# Interface mutations in a minibinder against a Geobacillus PAS domain protein

The target is a PAS domain-containing protein from Geobacillus, and the sequence used here may represent a single domain. The binding site spans the target's β-strands and the helices and loops beside them.

Target sequence: MVPDLKHINRFPMNNQHMLQHECVYKIALDHLYDGVFITDNECKILYVNEAYTKMSGLKYEDVVGHYVDDLESKGIFKNSTSPHVRRENKIISSIGKAKDGVEMLITGKPIYDENNELIYVVVNQRDISDLEIMRQKLIVTENKMAVVVPSRILCNVR

Starting minibinder, 91 residues: MSIVDAALELINGSPGVKIRDESDSDDEWEVTVYTDNPEAFQRLYDDIIALYVEYFDDDDDDDNEFSQGFFSVDIDENGLPVLTIVLERRR

The two are predicted to dock like this:
């Protein structure tokens, strides 16, 4: 189903050209490979893109407007990076799984305003299945040699 | 071999990477490393991801000593990249 452009036009912009740019940005975000969600400084979820809803199996309306801590207490979220980002003011990464079991790199980043105060946490979730497939192939090859060779050497390093 | 031993082997095998701090408590194991070698830093970062994927692949294995891994990247006061690796114990 094609997104309705009228929902994108809710931004308080006075320029039709600017409103068309916002539509392009939403289309771009919804076609990213990585899942993205954004919280405010209290870990209230403000936005998720389409890739995130596909990976998680959660609907936009069931996530946006909720606090990460509340979703964790309900068992809907597990081991979320955004509360750690908020507490530690660092980029925090972890490994998680999508609904279908695909391995994901989850990275949260703090965003600050001009007064150096936290305003958002941006979290991206990247499918790392290609890295896992490459690693498994390397491990099998090295095991056949009867000597453990560092698995850090990828196919491209030949 | 424990995941802590595997992580330390990755660190020790990374040229120019040095341990700045290491701590071990009932709740977690943590190590902070730094380097002036950006290629080794990137390789170690990728290797830690692969290690976490392998170790945590079986989420329902209650025999695992650690339940979750985190890591973070920072820049120290000298402009050198810093990697912090955290393993939280299952309890």
């Amino acid at each position: 189903m094609v997104p309705d452009l009228k929902h994108i036009n809710r931004f308080p912009m006075n320029n039709q050209h600017m409103l068309q740019h916002e539509c392009v940005y939403k289309i771009a975000l919804d076609h990213l490979y990585d899942g993205v969600f954004i919280t405010d400084n209290e870990c209230k979820i403000l936005y998720v893109n389409e890739a995130y809803t596909k990976m998680s199996g959660l609907k936009y309306e069931d996530v946006v407007g909720h606090y990460v801590d509340d979703l964790e207490s309900k068992g809907i979220f597990k081991n979320s990076t955004s509360p750690h980002v908020r507490r530690e003011n660092k980029i925090i990464s972890s490994i998680g799984k999508a609904k279908d079991g695909v391995e994901m790199l989850i990275t949260g980043k703090p965003i600050y305003d001009e007064n150096n105060e936290l305003i958002y946490v941006v979290v991206n979730q990247r499918d790392i299945s290609d890295l896992e497939i490459m690693r498994q192939k390397l491990i099998v090859t090295e095991n056949k040699m009867a000597v453990v060779v560092p698995s850090r050497i990828l196919c491209n390093v030949r | 071999m424990s995941i802590v031993d595997a992580a330390l082997e990755l660190i020790n095998g990374s040229p120019g990477v040095k341990i700045r701090d290491e701590s071990d408590s009932d709740d977690e194991w943590e190590v902070t490393v730094y380097t002036d070698n950006p290629e080794a830093f990137q390789r170690l970062y990728d290797d830690i991801i692969a290690l976490y994927v392998e170790y945590f692949d079986d989420d329902d294995d209650d025999d695992n000593e650690f339940s979750q891994g985190f890591f973070s990247v920072d820049i120290d006061e000298n402009g050198l990249p810093v990697l912090t690796i955290v393993l939280e114990r299952r309890r």

Initially, the binder's strand 3 runs alongside target Ile92, Ser93 and Ser94, while its helix 2 rests against target Ile95, Leu105, Leu131 and nearby charged residues. All structures and outcomes are computed, and none has been tested by experiment. Each design is made from, and compared with, the best one so far, called the reference. Mutated positions always belong to the binder.

## 1. Gly69 and Phe71

Valine in place of Gly69, with threonine in place of Phe71, is likely a major setback. In the reference, these strand 3 residues form backbone hydrogen bonds, Gly69 with target Ser94 and Phe71 with target Ser93, and the phenyl ring lies against target Leu105. The variant has no reliable binding pose. Crowding at position 69 or loss of the ring could be responsible.

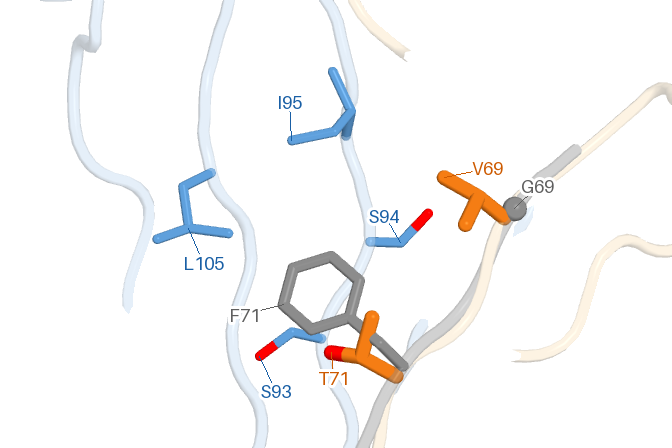
Valine in place of Gly69 and threonine in place of Phe71, overlaid on the earlier pose, with old side chains gray, new ones orange, and target Ser93, Ser94, Ile95 and Leu105 blue. Only one of the repeated predictions is pictured each time, with dashes for its possible hydrogen bonds; the text counts only contacts that most of the models share.

## 2. Asp46

Carrying phenylalanine in place of Asp46, the binder is predicted to interact more strongly with the target. The aspartate, on helix 2, has no stable partner, whereas the ring rests on target Leu131, probably shielding nonpolar surface from water. The pose shifts: binder Phe71 gains contact with target Ser94 and Ile95, Asp47 takes over from Glu54 in a salt bridge to target Arg135, and binder Ile49 and Val53 lose some packing. This design becomes the reference.

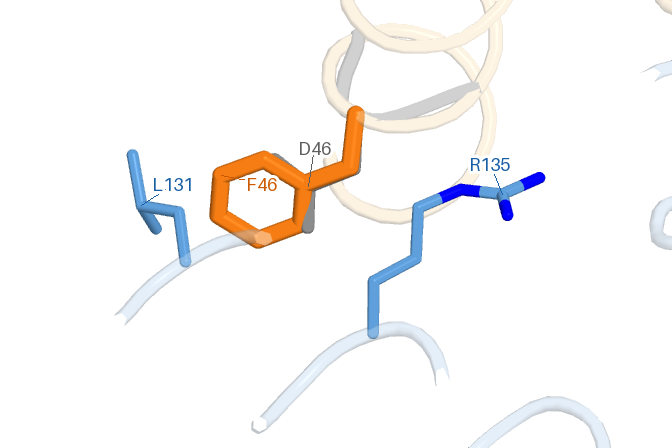
Phenylalanine in place of Asp46 near target Leu131 and Arg135, with the old binder overlaid on the new pose.

## 3. Phe46 and Ile49

With glutamine in place of Phe46 and methionine in place of Ile49, the complex is expected to be far less stable. Glutamine removes the ring that covers target Leu131, and methionine puts a more flexible chain on helix 2 where isoleucine grazes target Ile95 and Ile128. No dependable pose emerges, and the two effects cannot be separated. Neither mutation is kept.

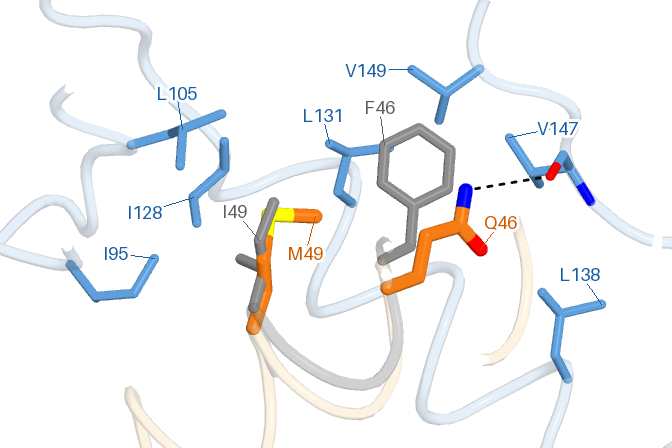
Glutamine in place of Phe46 and methionine in place of Ile49, with target residues including Ile95, Leu105, Ile128 and Leu131.

## 4. Glu54 and Phe71

Once arginine is introduced in place of Glu54 and tryptophan in place of Phe71, predicted binding weakens. Tryptophan preserves the backbone bond and packing partners of the phenylalanine. Arg54 loses the glutamate's contact with target Cys155, and the pose shifts, bringing Val53 onto target Ile95. Either the charge reversal or the bulkier ring may be at fault, and the reference stands.

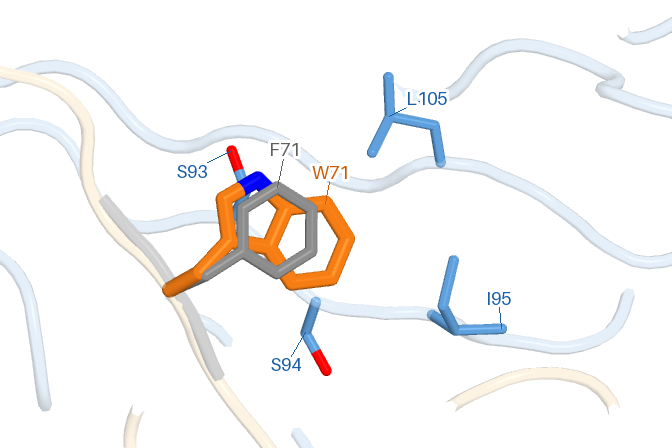
Tryptophan in place of Phe71 beside target Ser93, Ser94, Ile95 and Leu105, with the old binder overlaid on the new pose.

## 5. Glu9

Tryptophan in place of Glu9 is likely a wash. The glutamate, on helix 1, makes no lasting contact with the target. Tryptophan reaches target Val148 in a shifted pose, but this nonpolar contact apparently adds little, and the mutation is not retained.

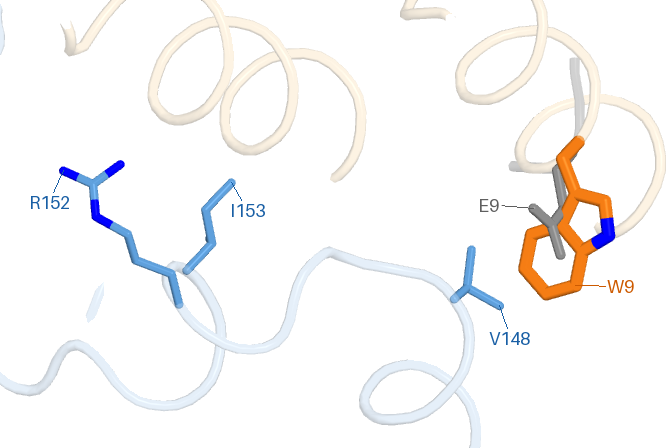
Tryptophan in place of Glu9, with target Val148, Arg152 and Ile153.

## 6. Glu9

Carrying methionine in place of Glu9, the binder forms a modelled interaction that roughly matches that of the reference. Neither side chain engages the target, which suggests a tolerant position. A hydrogen bond from binder Glu88 to target His84 disappears without evident cost. The reference is unchanged.

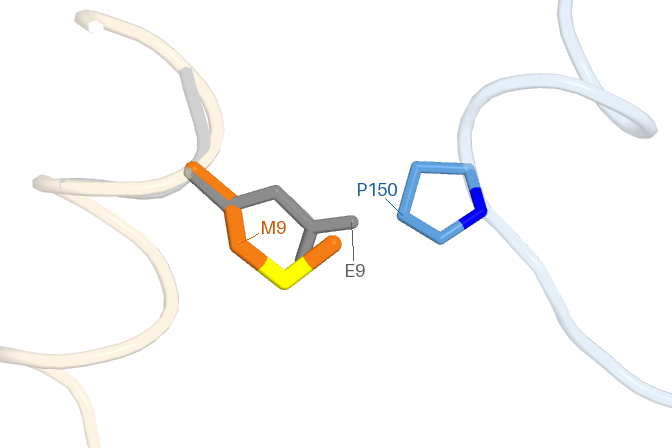
Methionine in place of Glu9 and target Pro150, with the old binder overlaid on the new pose.

## 7. Glu9 and Gly69

If the binder acquires aspartate in place of Glu9 and methionine in place of Gly69, the complex is predicted to be less stable. Position 9 stays out of contact. Met69 makes a backbone hydrogen bond to target Ser94, which the glycine only brushes in this reference, but the pose moves and Asp57 loses its salt bridge to target Lys97. Added bulk on strand 3 is a plausible, unproven cause. Both mutations are dropped.

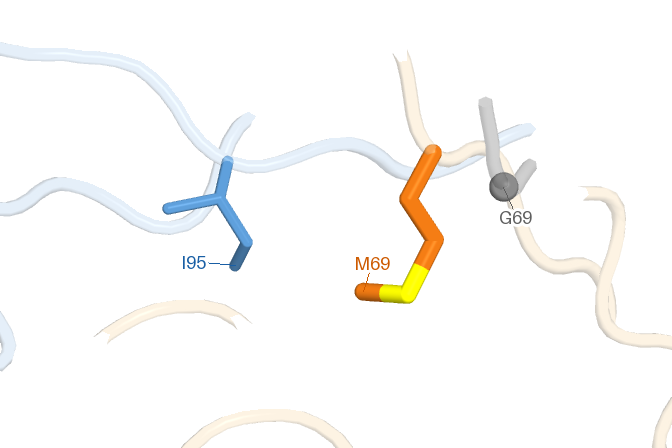
Methionine in place of Gly69, with target Ile95.

## 8. Asp57 and Phe70

With serine in place of Asp57 and leucine in place of Phe70, the design is computed to bind more tightly. On helix 2, Ser57 trades the salt bridge with target Lys97 for a backbone hydrogen bond and removes a negative charge near target Glu103. On strand 3, Leu70 stays against target His84 and Ile92 but gives up target Thr81 and Ser94. The pose shifts, and binder Phe71 also loses some packing. Relieved repulsion or an easier fit for leucine may outweigh these losses. Both mutations enter the reference.

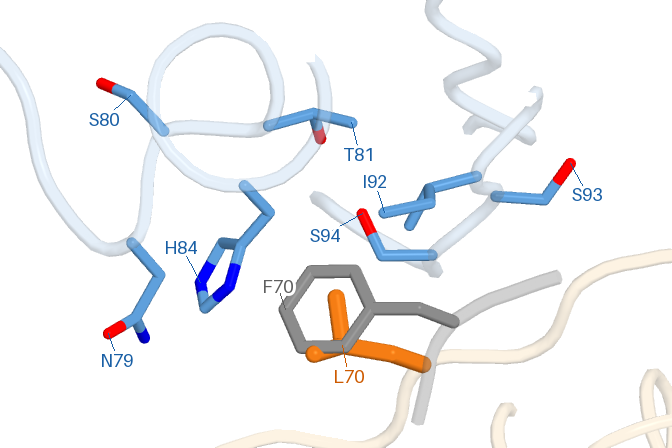
Leucine in place of Phe70, with target residues including Thr81, His84, Ile92 and Ser94.

## 9. Ser57 and Phe71

Tyrosine in place of Ser57, with histidine in place of Phe71, is likely a severe setback. Tyrosine adds bulk where serine bonds to target Lys97, and histidine offers target Leu105 a smaller, more polar ring. The variant cannot be placed on the target with confidence, so the cause is uncertain, and it is discarded.

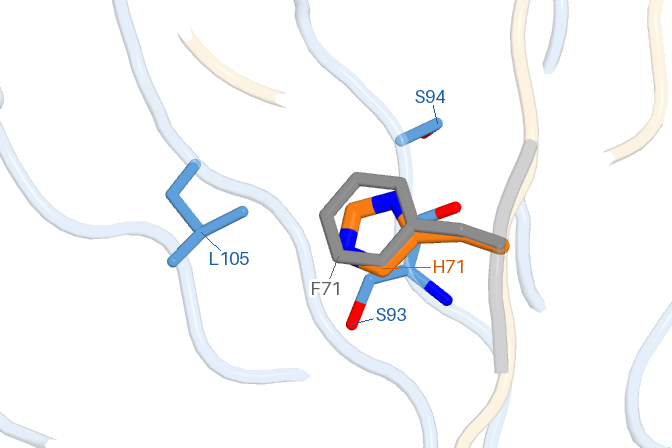
Histidine in place of Phe71, overlaid on the earlier pose, with target Ser93, Ser94 and Leu105.

## 10. Gln68 and Phe71

Carrying threonine in place of Gln68 and histidine in place of Phe71, the binder has a much weaker predicted interaction. Gln68, on strand 3, hydrogen bonds to the backbone of target Asn79, which threonine may be too short to reach. Again there is no trustworthy pose. His71 is shared with design 9, making it suspect, though neither design isolates it. The reference stands.

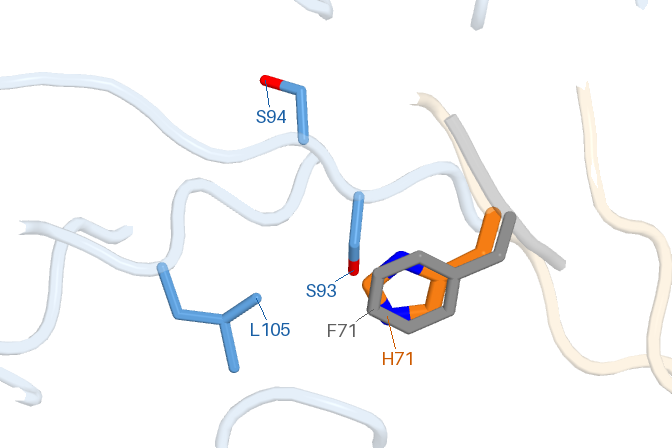
Histidine in place of Phe71, with target Ser93, Ser94 and Leu105.

## 11. Gln42, Val53, Asp59 and Glu88

If the binder acquires glutamate in place of Gln42, arginine in place of Val53, glutamate in place of Asp59 and valine in place of Glu88, the complex is expected to be more stable. Where Val53 simply touches target Glu103, the long, positive Arg53 forms a salt bridge with it and also hydrogen bonds to the backbone of target Ile128. Glu59, in a loop, gains a backbone hydrogen bond to target Lys78, while binder Glu42 and Val88 have no regular partners. Ile49 and Phe71 also close onto target Ile95. Arg53 offers the readiest explanation, but its share is not isolated. All four mutations are carried forward.

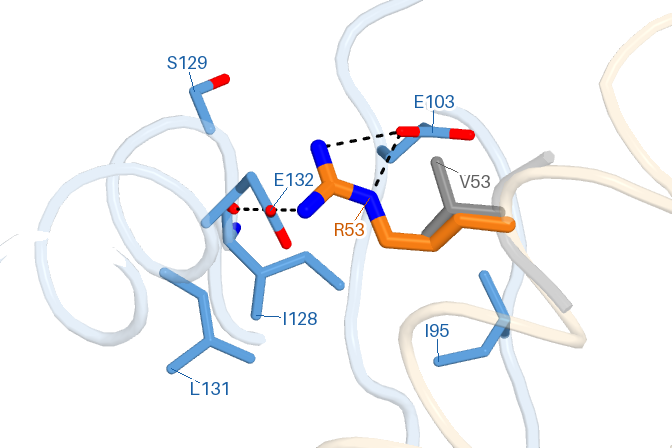
Arginine in place of Val53, with target residues including Ile95, Glu103, Ile128 and Glu132.

## 12. Phe71

Once glutamate is introduced in place of Phe71, predicted binding becomes far weaker. The backbone bond to target Ser93 survives, but the ring's packing against target Ser93, Ser94, Ile95 and Leu105 is gone, as is the bond from Glu59 to target Lys78. New contacts from binder Tyr45, Ile49 and Arg53 do not compensate. This lone mutation suggests that the patch needs nonpolar cover as well as backbone pairing. Phe71 stays.

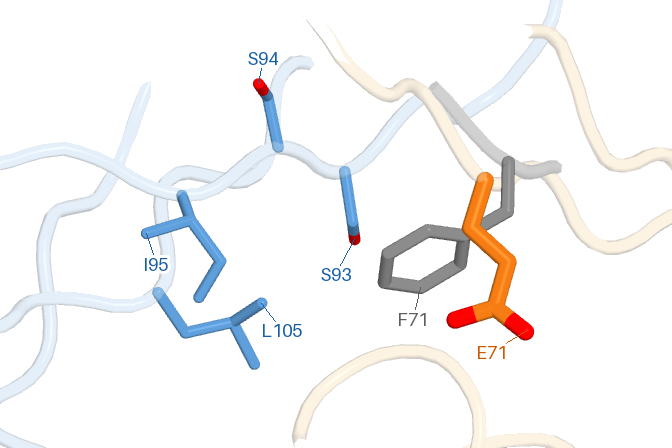
Glutamate in place of Phe71, with target Ser93, Ser94, Ile95 and Leu105.

## 13. Arg53 and Gln68

Tyrosine in place of Arg53, with serine in place of Gln68, is likely a large setback. Tyrosine cannot form the salt bridge to target Glu103, and serine probably lacks the reach for glutamine's hydrogen bonds to target Asn79 and His84. No reliable pose is available to check either inference, and neither mutation is kept.

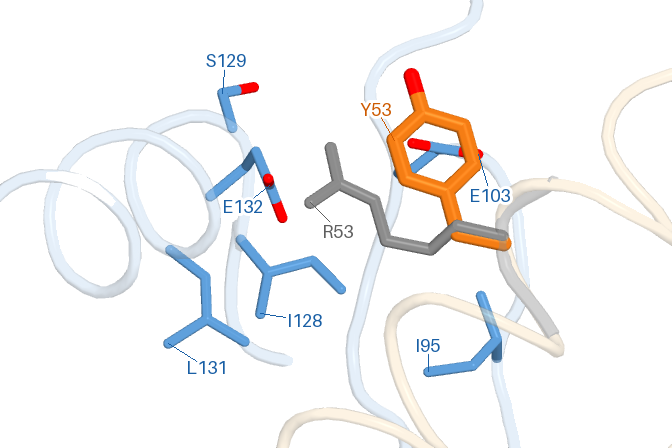
Tyrosine in place of Arg53, overlaid on the earlier pose, with target residues including Ile95, Glu103 and Ile128.

## 14. Gln68

Carrying arginine in place of Gln68, the binder forms a far weaker modelled interaction than the reference. Arginine still lies against target Asn79 and His84 but no longer hydrogen bonds to them. Glutamine's amide can both donate and accept hydrogen bonds, whereas arginine's larger, charged group only donates, so this spot appears to need a precise polar fit. Gln68 is retained.

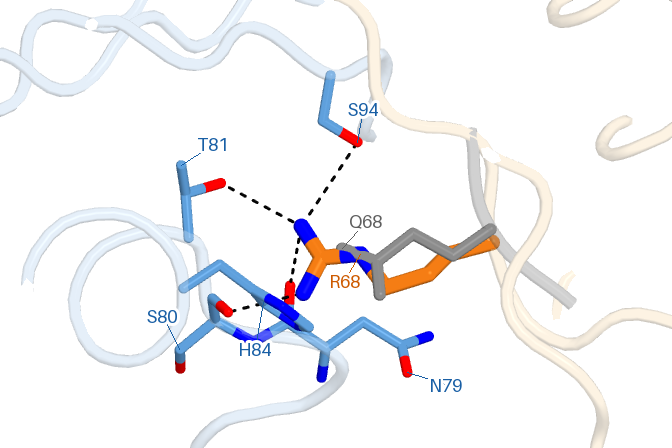
Arginine in place of Gln68, with target Asn79, Ser80, Thr81, His84 and Ser94.

## 15. Phe71

With arginine in place of Phe71, the complex is predicted to be much less stable. Arginine keeps the backbone pairing with target Ser93 and adds a hydrogen bond to it, yet loses contact with target Ser94, Ile95 and Leu105. In the shifted pose, target Arg135 loses its salt bridge to binder Asp47 and lies near the like-charged binder Arg43. Since either charge fares badly at position 71, lost nonpolar packing is the probable common cause. The reference is unchanged.

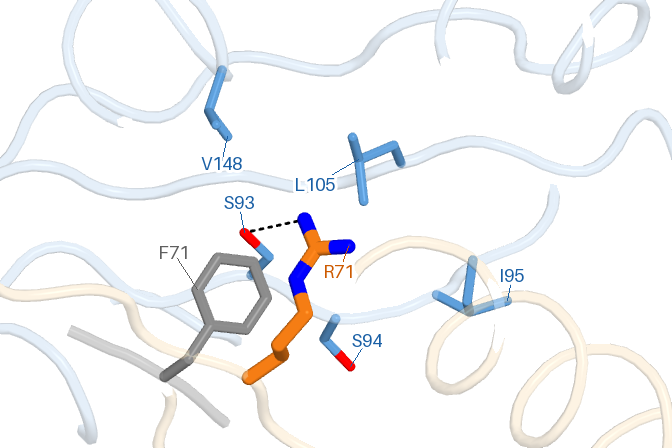
Arginine in place of Phe71, with target Ser93, Ser94, Ile95, Leu105 and Val148.

## 16. Ser2, Val17, Phe46 and Leu70

Once the binder has asparagine in place of Ser2, isoleucine in place of Val17, aspartate in place of Phe46 and tyrosine in place of Leu70, it is expected to bind more weakly. Loop positions 2 and 17 do not engage the target. Tyr70 keeps leucine's partners and adds a hydrogen bond to target Arg87, but Asp46 gives up target Leu131, and Phe71 comes away from target Ser94, Ile95 and Leu105. Design 2 suggests that the return to aspartate contributes to the loss. None of these mutations is kept.

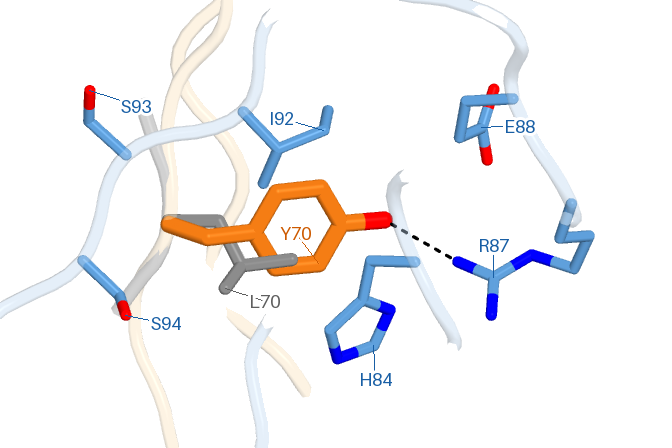
Tyrosine in place of Leu70, with target residues including His84, Arg87 and Ile92.

## 17. Arg43, Tyr45, Glu59 and Ser67

The combination of glutamine in place of Arg43, phenylalanine in place of Tyr45, methionine in place of Glu59 and alanine in place of Ser67 is likely a major setback. On helix 2, Gln43 forfeits a salt bridge to target Glu142, and Phe45 loses a marginal contact with target Leu105. The pose shifts, and Met59 lacks the backbone bond to target Lys78, although Ala67 preserves the one to target Asn79. The lost polar contacts may explain the result, but no single mutation can be blamed. The reference stands.

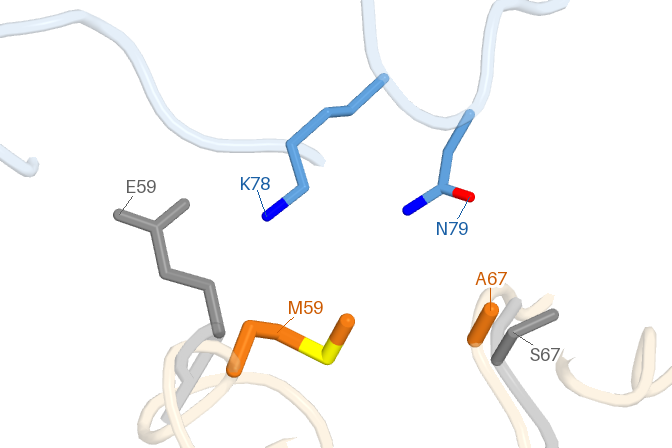
Methionine in place of Glu59 and alanine in place of Ser67, with target Lys78 and Asn79.

## 18. Glu9 and Glu30

Carrying glutamine in place of Glu9 and arginine in place of Glu30, the binder has a stronger predicted interaction than the reference. Position 9 remains out of contact. On strand 2, where Glu30 has no stable partner, Arg30 forms a salt bridge with target Glu88 despite the nearby positive charge of target Lys90. Ser72 gains a hydrogen bond to that lysine, and Phe46 extends onto target Arg135. The tolerance of position 9 points to Arg30 as the likelier cause, though it is not tested alone. Both mutations are kept.

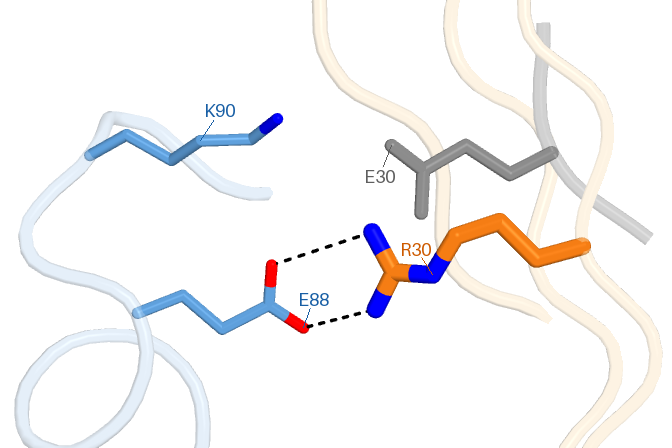
Arginine in place of Glu30, with target Glu88 and Lys90.

## The final design

Design 18 is the best overall, with a confidently modelled interface and far better predicted binding than the start. It differs from the starting binder by Gln9, Arg30, Glu42, Phe46, Arg53, Ser57, Glu59, Leu70 and Val88.

Final sequence: MSIVDAALQLINGSPGVKIRDESDSDDEWRVTVYTDNPEAFERLYFDIIALYREYFSDEDDDDNEFSQGLFSVDIDENGLPVLTIVLVRRR

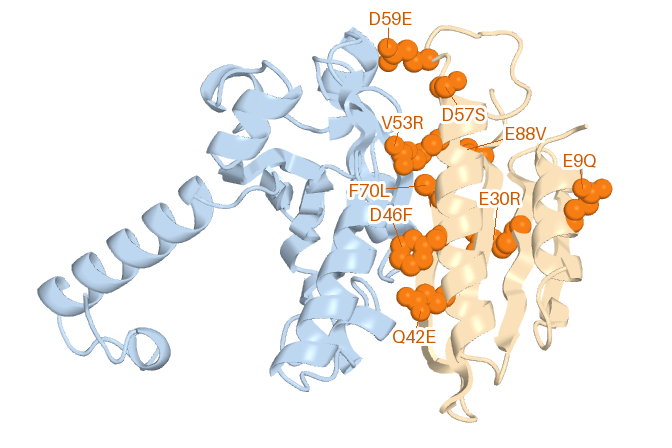
The whole final complex, with the target pale blue, the binder pale orange, and side chains that differ from the start as orange spheres.

## What the predictions favor

The clearest preferences lie on binder strand 3. The predictions favor phenylalanine at position 71, pairing with the backbone of target Ser93 while covering target Ile95 and Leu105, and glutamine at position 68, hydrogen bonding to target Asn79 and His84. On helix 2, they favor a nonpolar ring at position 46 against target Leu131. Single mutations support each of these.

Other preferences come from combined mutations and are less certain: arginine at position 53 facing target Glu103, arginine at 30 facing target Glu88, a small neutral residue at 57 beside target Lys97, and leucine at 70 against target His84 and Ile92. Binder Gly69, Arg43 and Glu59 appear worth preserving, whereas position 9 seems to matter little.

The predictions disfavor a charge of either sign at position 71, arginine at 68 and aspartate at 46. More tentatively, they disfavor short side chains at 68, added bulk at 69, and polar replacements for the rings at 46 and 71.